The target was gluconokinase from Gammaproteobacteria.

Target sequence: MSGQSIILMGVSGSGKSSVGARLAREINAKFIDGDDLHPRANIQKMASGQPLNDDDRAPWLERLNDAAYSLLHKNETGIIVCSALKKRYRDRLREGNDGMVFLYLKGSFEVILQRHQARAGHFMPTGLLQSQFDALEEPDETETDIITVDINGPMDQVVERCAAALRAHPSR

Starting minibinder sequence: QSEEEEEEDERILKQLLKLKEEDMELFESNGVDVELNSDDFLFAVKRVFRKFARRKGKMRLFREHIEDL

Modelled complex:
């Protein structure tokens, strides 16, 4: 029995933080917010209103990769929340981390928009949600370590789908 | 749970949403780069929402309505 790193991915509004925290409690896993691992320079840049480029993301993705490596070699289970919208980000995270699993919280644009309107009022501008979907590179068929989980329905059901998917997933 | 608690929560949530709109306008008016990534933008805006929610003792509302943005 070895450690397990689980990347919880998806667009903004898909429930990554809420589902991640609940799932972590359900399976007795560590919960790691991927944003907590940004280098100081990235935090300063984003706080000033400037977007990150790939040179900025490289050291951040390295830290996330190291966190996943640590889980494996300490025989721990952990959930790392990271949108991971592009395949090159996912490839960087999985590099050297045997048995990493991604849980992709998938919802249609309409489902996520409606959920935002019900929960957070109307602040998620359609353009911001659209930019998330524009950036998203859907898992392709070579990414057999990604399990798609439908987010339709109550959060308790989504959490149970995640837990069931992890139990059913072939390890390694 | 009571109508009074729900009315107070709704009022605080409206204040959080107004701050979100104001911060978005501030970023846009200050010439934020054309390639602004929505994750990077939401990181910055959530900093403001978290500070306000913490100051009001309403972190439950932040977790329920803002954190997943």
């Amino acid at each position: 029995m070895s450690g397990q790193s689980i990347i919880l991915m998806g667009v903004s509004g898909s429930g990554k933080s809420s589902v991640g925290a609940r799932l972590a409690r359900e399976i007795n896993a560590k919960f790691i917010d991927g944003d907590d691992l940004h280098p100081r320079a990235n935090i300063q840049k984003m706080a000033s209103g400037q977007p990150l480029n790939d040179d900025d993301r490289a050291p951040w993705l390295e830290r996330l990769n190291d966190a996943a490596y640590s889980l494996l070699h300490k025989n721990e289970t952990g959930i790392i929340v990271c949108s991971a919208l592009k395949k090159r980000y996912r490839d960087r995270l999985r590099e050297g981390n045997d048995g990493m699993v991604f849980l992709y919280l998938k919802g249609s644009f309409e489902v996520i928009l409606q959920r935002h309107q019900a929960r957070a009022g109307h602040f998620m501008p359609t353009g911001l949600l659209q930019s998330q979907f524009d950036a998203l590179e859907e898992p392709d068929e070579t990414e057999t370590d990604i399990i798609t989980v439908d987010i339709n329905g109550p959060m308790d059901q989504v959490v149970e789908r995640c837990a069931a998917a992890l139990r059913a997933h072939p390890s390694r | 749970q009571s109508e009074e608690e729900e009315e107070e929560d709704e009022r605080i949530l409206k204040q959080l949403l107004k701050l979100k709109e104001e911060d978005m306008e501030l970023f846009e008016s200050n010439g934020v780069d054309v390639e602004l990534n929505s994750d990077d933008f939401l990181f910055a805006v959530k900093r403001v929402f978290r500070k306000f929610a913490r100051r009001k003792g309403k972190m439950r509302l932040f977790r329920e309505h803002i954190e997943d943005l």

All structures and outcomes described here were computational predictions, not experimental measurements.

The first round substituted V to K at position 32, in a binder loop whose contacts were unknown because the starting design could not be placed reliably on the target. With this substitution, predicted binding appeared enhanced, and the variant became the reference. K32 made no persistent target contact, so no direct interaction explained the gain.

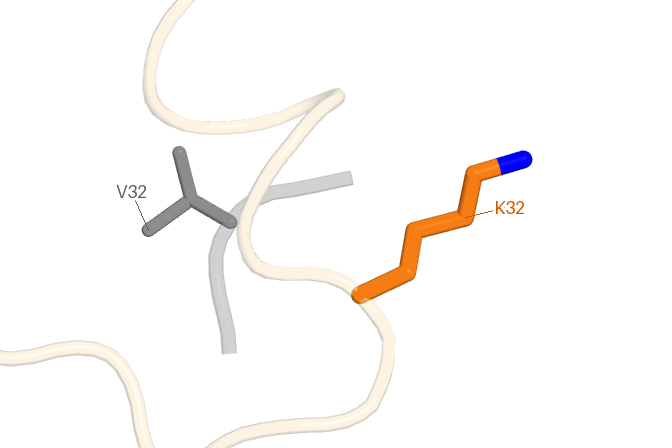
V to K at position 32, with the old binder laid onto the new pose, the old side chain gray and the new orange; target residues, elsewhere blue, are too distant to appear. Dashes in these pictures mark polar contacts in a single prediction; some don't hold up in repeat predictions, and the text doesn't count them.

Round 2 combined L to I at position 13 in helix 1 with I to R at position 66 in helix 3. Both original residues packed against target F123. In terms of predicted binding, the pair was a large step backward and was discarded. No reliable pose remained, possibly because a charged side chain disrupted the nonpolar cluster around that aromatic ring.

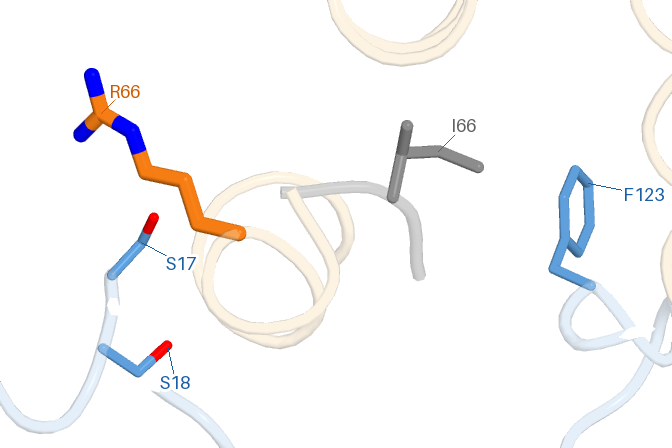
I to R at position 66, laid onto the earlier pose, with target S17, S18 and F123.

Round 3 substituted D to S at position 40 in helix 2. The aspartate lay against target M46, P51 and L52, hydrogen-bonded to the L52 backbone and formed a salt bridge with R57. Introducing serine produced a decline in predicted binding, and the reference stood. The pose shifted, with S40 touching target M46 and G49 and bonding to the Q50 backbone, apparently a poor exchange for the salt bridge and original hydrogen bond.

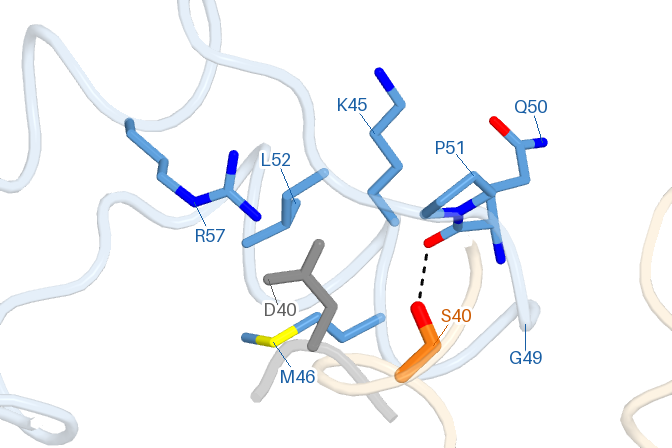
D to S at position 40, with target M46, G49, Q50, P51, L52 and R57.

Round 4 tested L to I at position 13 alone, where leucine contacted target F123. Modelled binding appeared essentially unaffected, and leucine was retained. Isoleucine lost the contact, while the backbone of binder L69 gained a hydrogen bond to target S12. This tolerance suggested that the arginine, alone or in combination, had caused the loss in round 2.

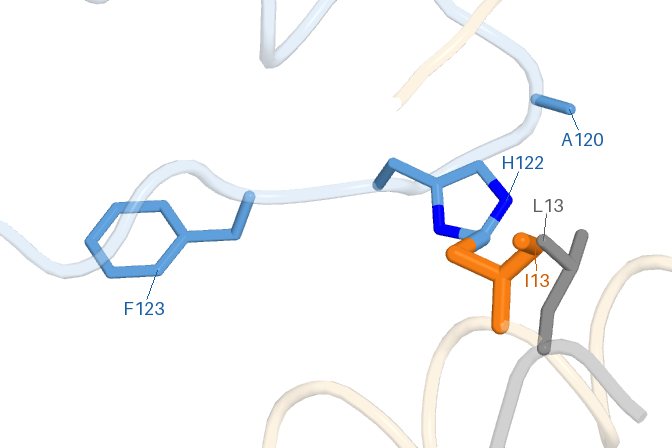
L to I at position 13, with target A120, H122 and F123.

Round 5 substituted E to R at position 64 in helix 3, whose backbone hydrogen-bonded to target R119. For predicted binding this was a step backward, and it was not kept. R64 only grazed R119, and binder L13 and L16 lost contact with target F123. Repulsion between the arginines may have displaced the binder.

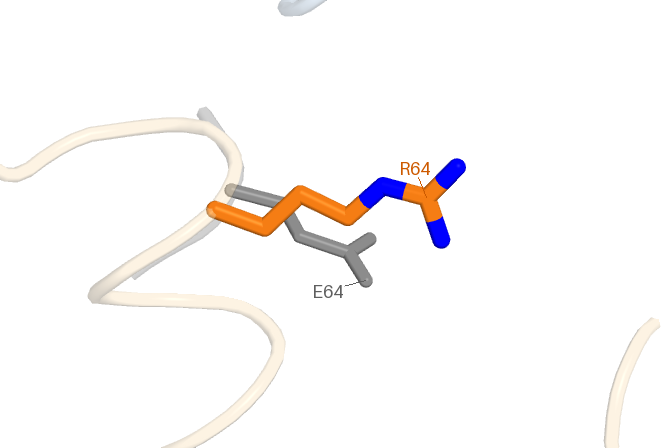
E to R at position 64, with no target residue near enough to be drawn.

Round 6 substituted F to W at position 27 in helix 1, which rested on the target loop at G49, Q50 and P51. Introducing tryptophan gave no appreciable shift in computed binding, so the reference stood. The larger ring touched the same residues and seemed to add nothing useful.

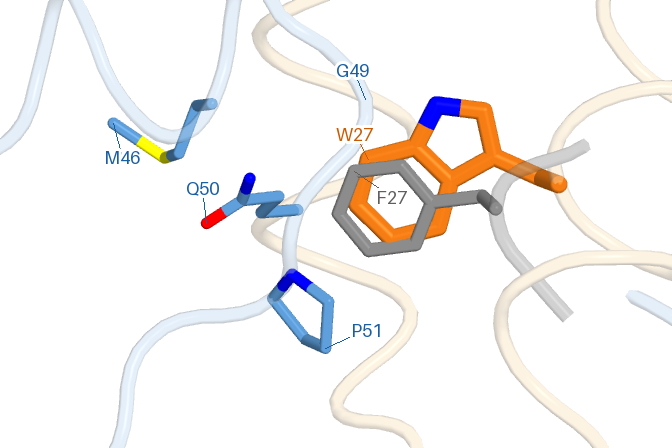
F to W at position 27, with target M46, G49, Q50 and P51.

Round 7 paired K to M at position 20 in helix 1 with V to K at position 48 in helix 2. Binder K20 touched target F123 and P125 and bonded to the F123 backbone, whereas V48 had no lasting contact. In the presence of both substitutions, predicted binding appeared enhanced, and both were carried forward. M20 kept the packing without the hydrogen bond, and K48 remained unengaged. Methionine plausibly suited this nonpolar patch better, although neither substitution was tested alone.

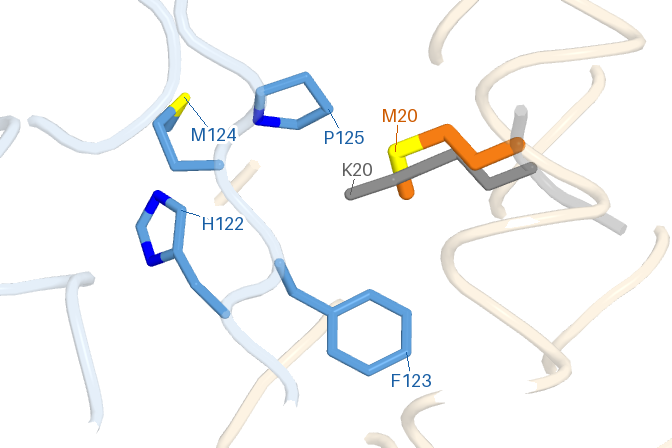
K to M at position 20, with target H122, F123, M124 and P125.

Round 8 combined H to Y at position 65, which touched target F123 from helix 3, with E to I at position 67, which touched target S17 from the binder's tail. In modelled binding, the pair was neither a gain nor a loss, and it was not adopted. Y65 additionally reached target A118, but I67 only brushed target S17 and S18, and binder F49 left target F123. These effects may have cancelled.

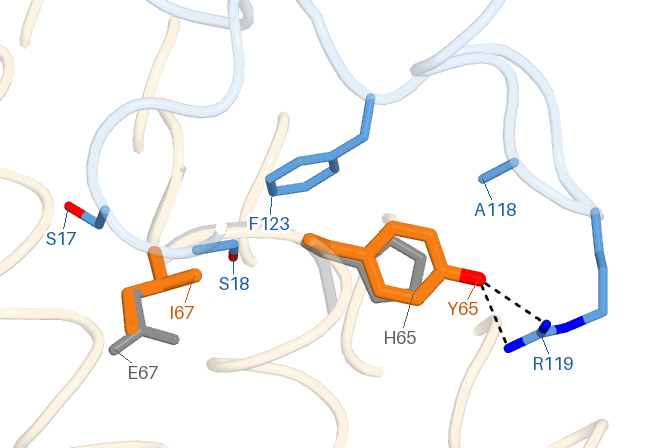
H to Y at position 65 and E to I at position 67, with target S17, S18, A118 and F123.

Round 9 paired D to E at position 40, the partner of target L52 and R57, with L to F at position 69, which met target M124 from the tail. Their introduction brought a decline in predicted binding, and both were dropped. F69 still touched M124, and E40 kept the salt bridge but lost the bond to the L52 backbone. Glutamate may have been too long to make both interactions, though F69 could also have contributed.

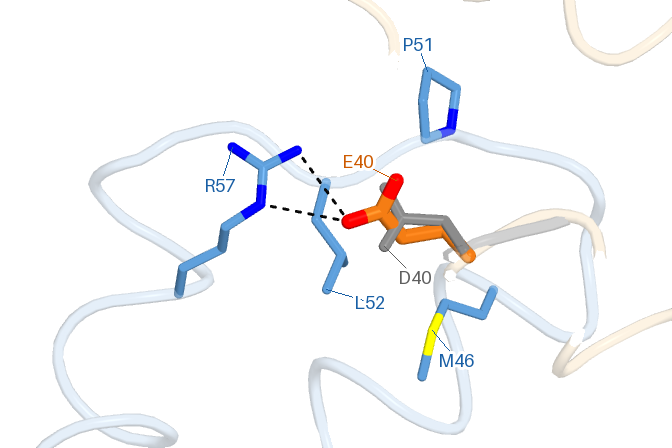
D to E at position 40, with target M46, P51, L52 and R57.

Round 10 combined L to A at position 36, a loop residue lying on target P51, with E to I at position 67, beside target S17. With both present, predicted binding appeared enhanced, giving a new reference. A36 had no stable contact and I67 packed against S17. Elsewhere, binder K32 reached target P51, while binder L26 and N30 engaged target S48. Removing the leucine may have let these residues settle against the target, but its effect was not isolated.

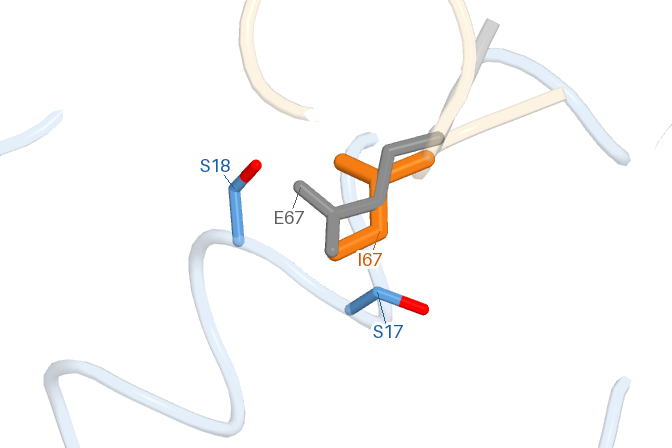
E to I at position 67, with target S17 and S18.

Round 11 substituted F to V at position 27 and N to Q at position 30, both in helix 1. F27 touched target G49, while N30 touched target Q50 and bonded to the backbone of S48 and G49. Predicted binding took a step backward, and the reference was retained. Neither new residue held a target contact, suggesting that this stretch required closely matched side-chain shapes and lengths.

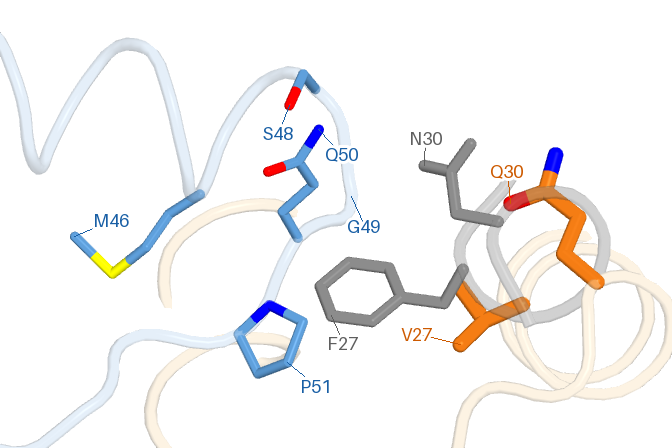
F to V at position 27 and N to Q at position 30, with target S48, G49, Q50 and P51.

Round 12 substituted D to S at position 68 in the tail. The aspartate touched target G15 and hydrogen-bonded to the S17 and S18 backbone and the S18 side chain, while its own backbone bonded to target G13. Introducing serine lowered computed binding, so aspartate stayed. Only the G13 bond survived. A carboxylate can accept hydrogen bonds from the exposed amides at the start of a helix, a role that the short, neutral serine probably could not fill.

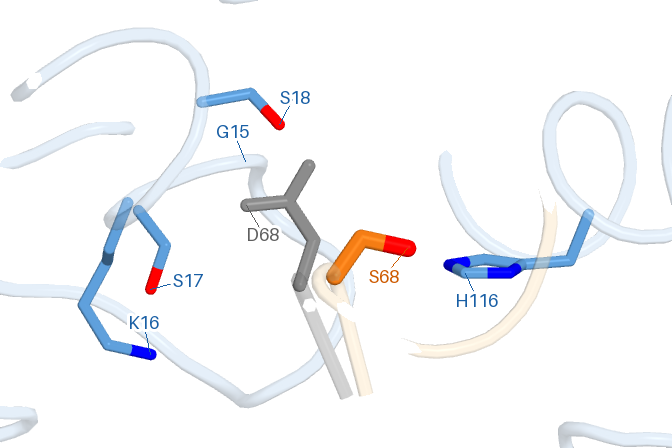
D to S at position 68, with target G15, K16, S17 and S18.

Round 13 combined F to P at position 41 with L to I at position 42, in helix 2. F41 packed against target L128, and L42 lightly touched target S12 and L128. In their presence, predicted binding appeared greatly diminished, and the pair was rejected. The binder could no longer be placed with confidence. Proline may have distorted the helix as well as removing an aromatic contact, although the isoleucine could not be excluded as a cause.

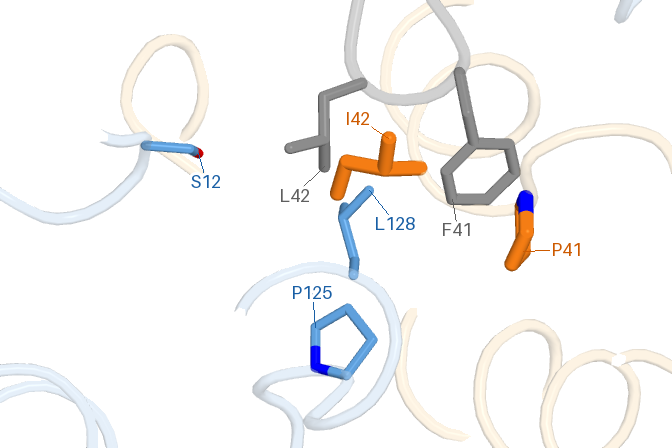
F to P at position 41 and L to I at position 42, with target S12, P125 and L128.

Round 14 substituted L to Q at position 26 and F to T at position 27. Both original residues lay against target G49, and L26 also met target S48. In terms of modelled binding, the variant fell behind the reference and was set aside. Neither polar replacement maintained contact, and binder N30 lost its bonds to the target backbone, suggesting that nonpolar packing had helped to position it.

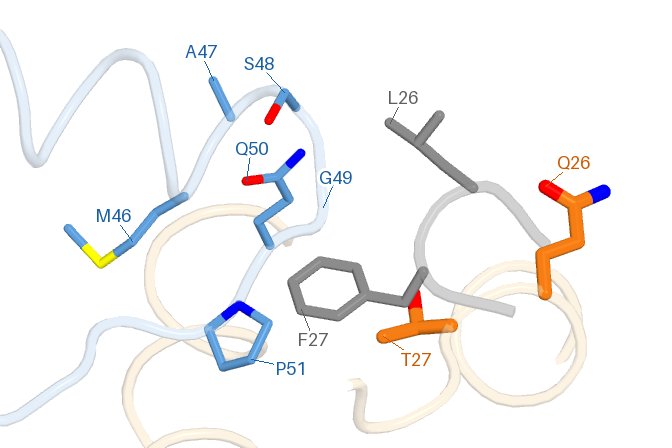
L to Q at position 26 and F to T at position 27, with target S48, G49, Q50 and P51.

Round 15 substituted R to Y at position 47 in helix 2, where arginine touched target A47. Introducing tyrosine yielded an improvement in predicted binding, and the variant became the reference. Y47 covered both I43 and A47 of the target, whose nonpolar side chains probably suited an aromatic ring. Binder K46 also gained a salt bridge with target D35, and binder K48 bonded to the target A47 backbone.

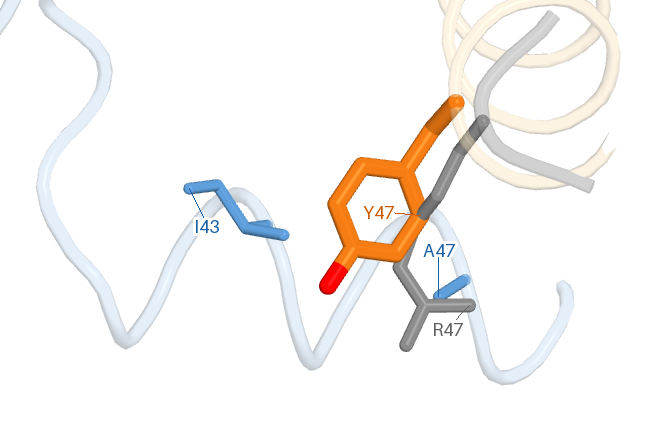
R to Y at position 47, with target I43 and A47.

Round 16 paired L to M at position 16, which met target F123 from helix 1, with D to I at position 40, which bonded to target L52 and R57. With these substitutions, computed binding appeared sharply diminished, and neither was kept. M16 preserved its contact, but I40 lost both polar interactions, and binder L26 and F27 left target G49. Loss of the carboxylate was the likelier cause, even though binder D39 took over the R57 salt bridge.

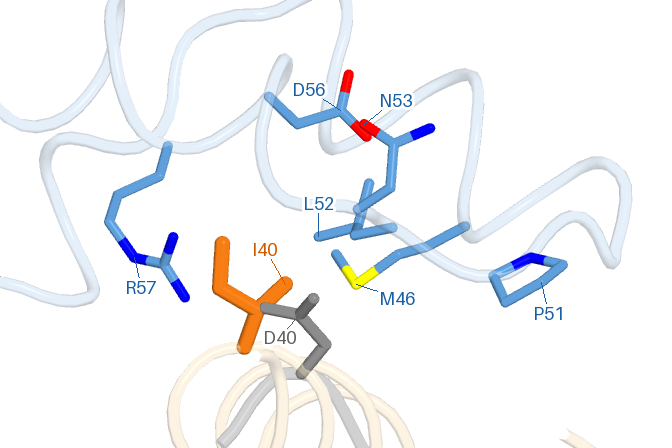
D to I at position 40, with target M46, P51, L52, N53 and R57.

Round 17 combined D to A at position 40, again the partner of target L52 and R57, with A to G at position 44, which skimmed target M46 and A47. For predicted binding this was a large step backward, leaving the reference unchanged. A40 retained only packing against target M46 and P51, and G44 scarcely reached M46. Glycine may have compounded the lost polar interactions by loosening helix 2.

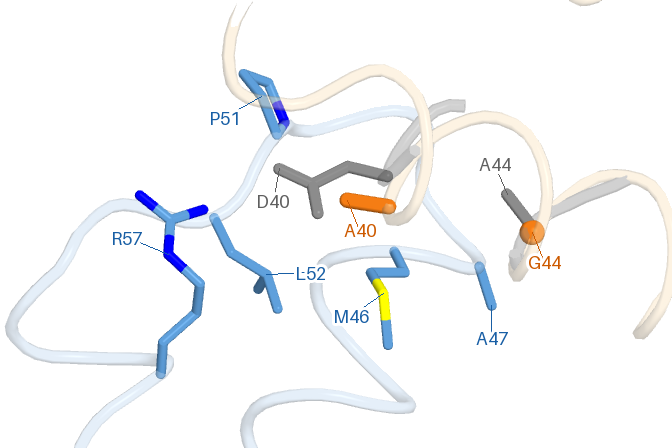
D to A at position 40 and A to G at position 44, with target M46, A47, P51, L52 and R57.

Round 18 substituted S to N at position 38 in helix 2, where serine hydrogen-bonded to target S131 and Q132. Introducing asparagine led to a decline in predicted binding, and serine was retained. N38 bonded to target Q132 and the L128 backbone but not to S131, and binder K32 lost target P51. The larger side chain may have nudged the neighbouring binder loop out of place.

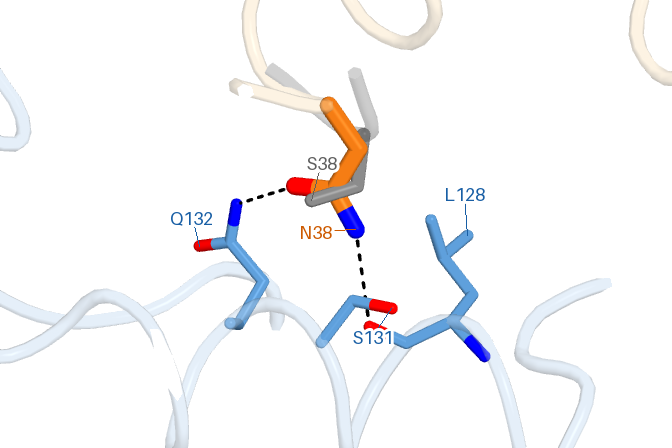
S to N at position 38, with target L128, S131 and Q132.

The best design overall came from round 15 and carried M20, K32, A36, Y47, K48 and I67. It was predicted to bind far better than the starting design, with a confidently modelled interface.

Final sequence: QSEEEEEEDERILKQLLKLMEEDMELFESNGKDVEANSDDFLFAVKYKFRKFARRKGKMRLFREHIIDL

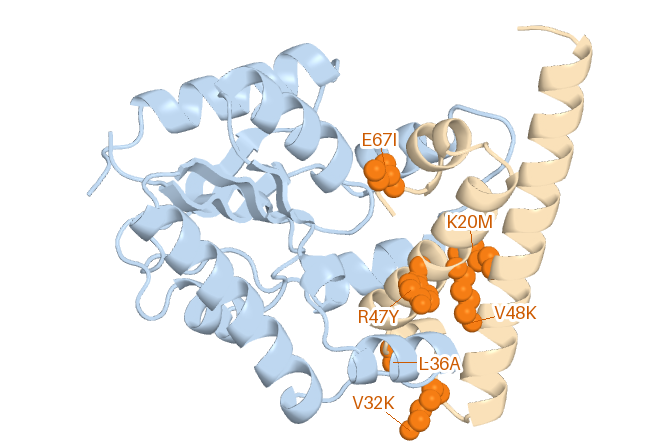
The final complex, with the target pale blue, the binder pale orange and side chains differing from the start as orange spheres.

Taken together, the predictions favored precisely sized polar side chains at binder positions 38, 40 and 68: serine for target S131 and Q132, an aspartate joining target L52 and R57, and another aspartate against target S17 and S18. They also favored nonpolar packing, with binder L16, L17, M20, F49 and I66 around target F123, binder F41 on target L128, and an aromatic residue at position 47 over target I43 and A47. Along target S48 to P51, the preferred binder residues were bulky and hydrophobic at positions 26 and 27, with asparagine at 30.

The predictions argued against replacing binder D40, even with glutamate, shortening D68, enlarging S38 or placing arginine at position 64. On the less direct evidence of paired substitutions, they also disfavored arginine at 66, smaller or polar residues at 26 and 27, and proline or glycine within helix 2.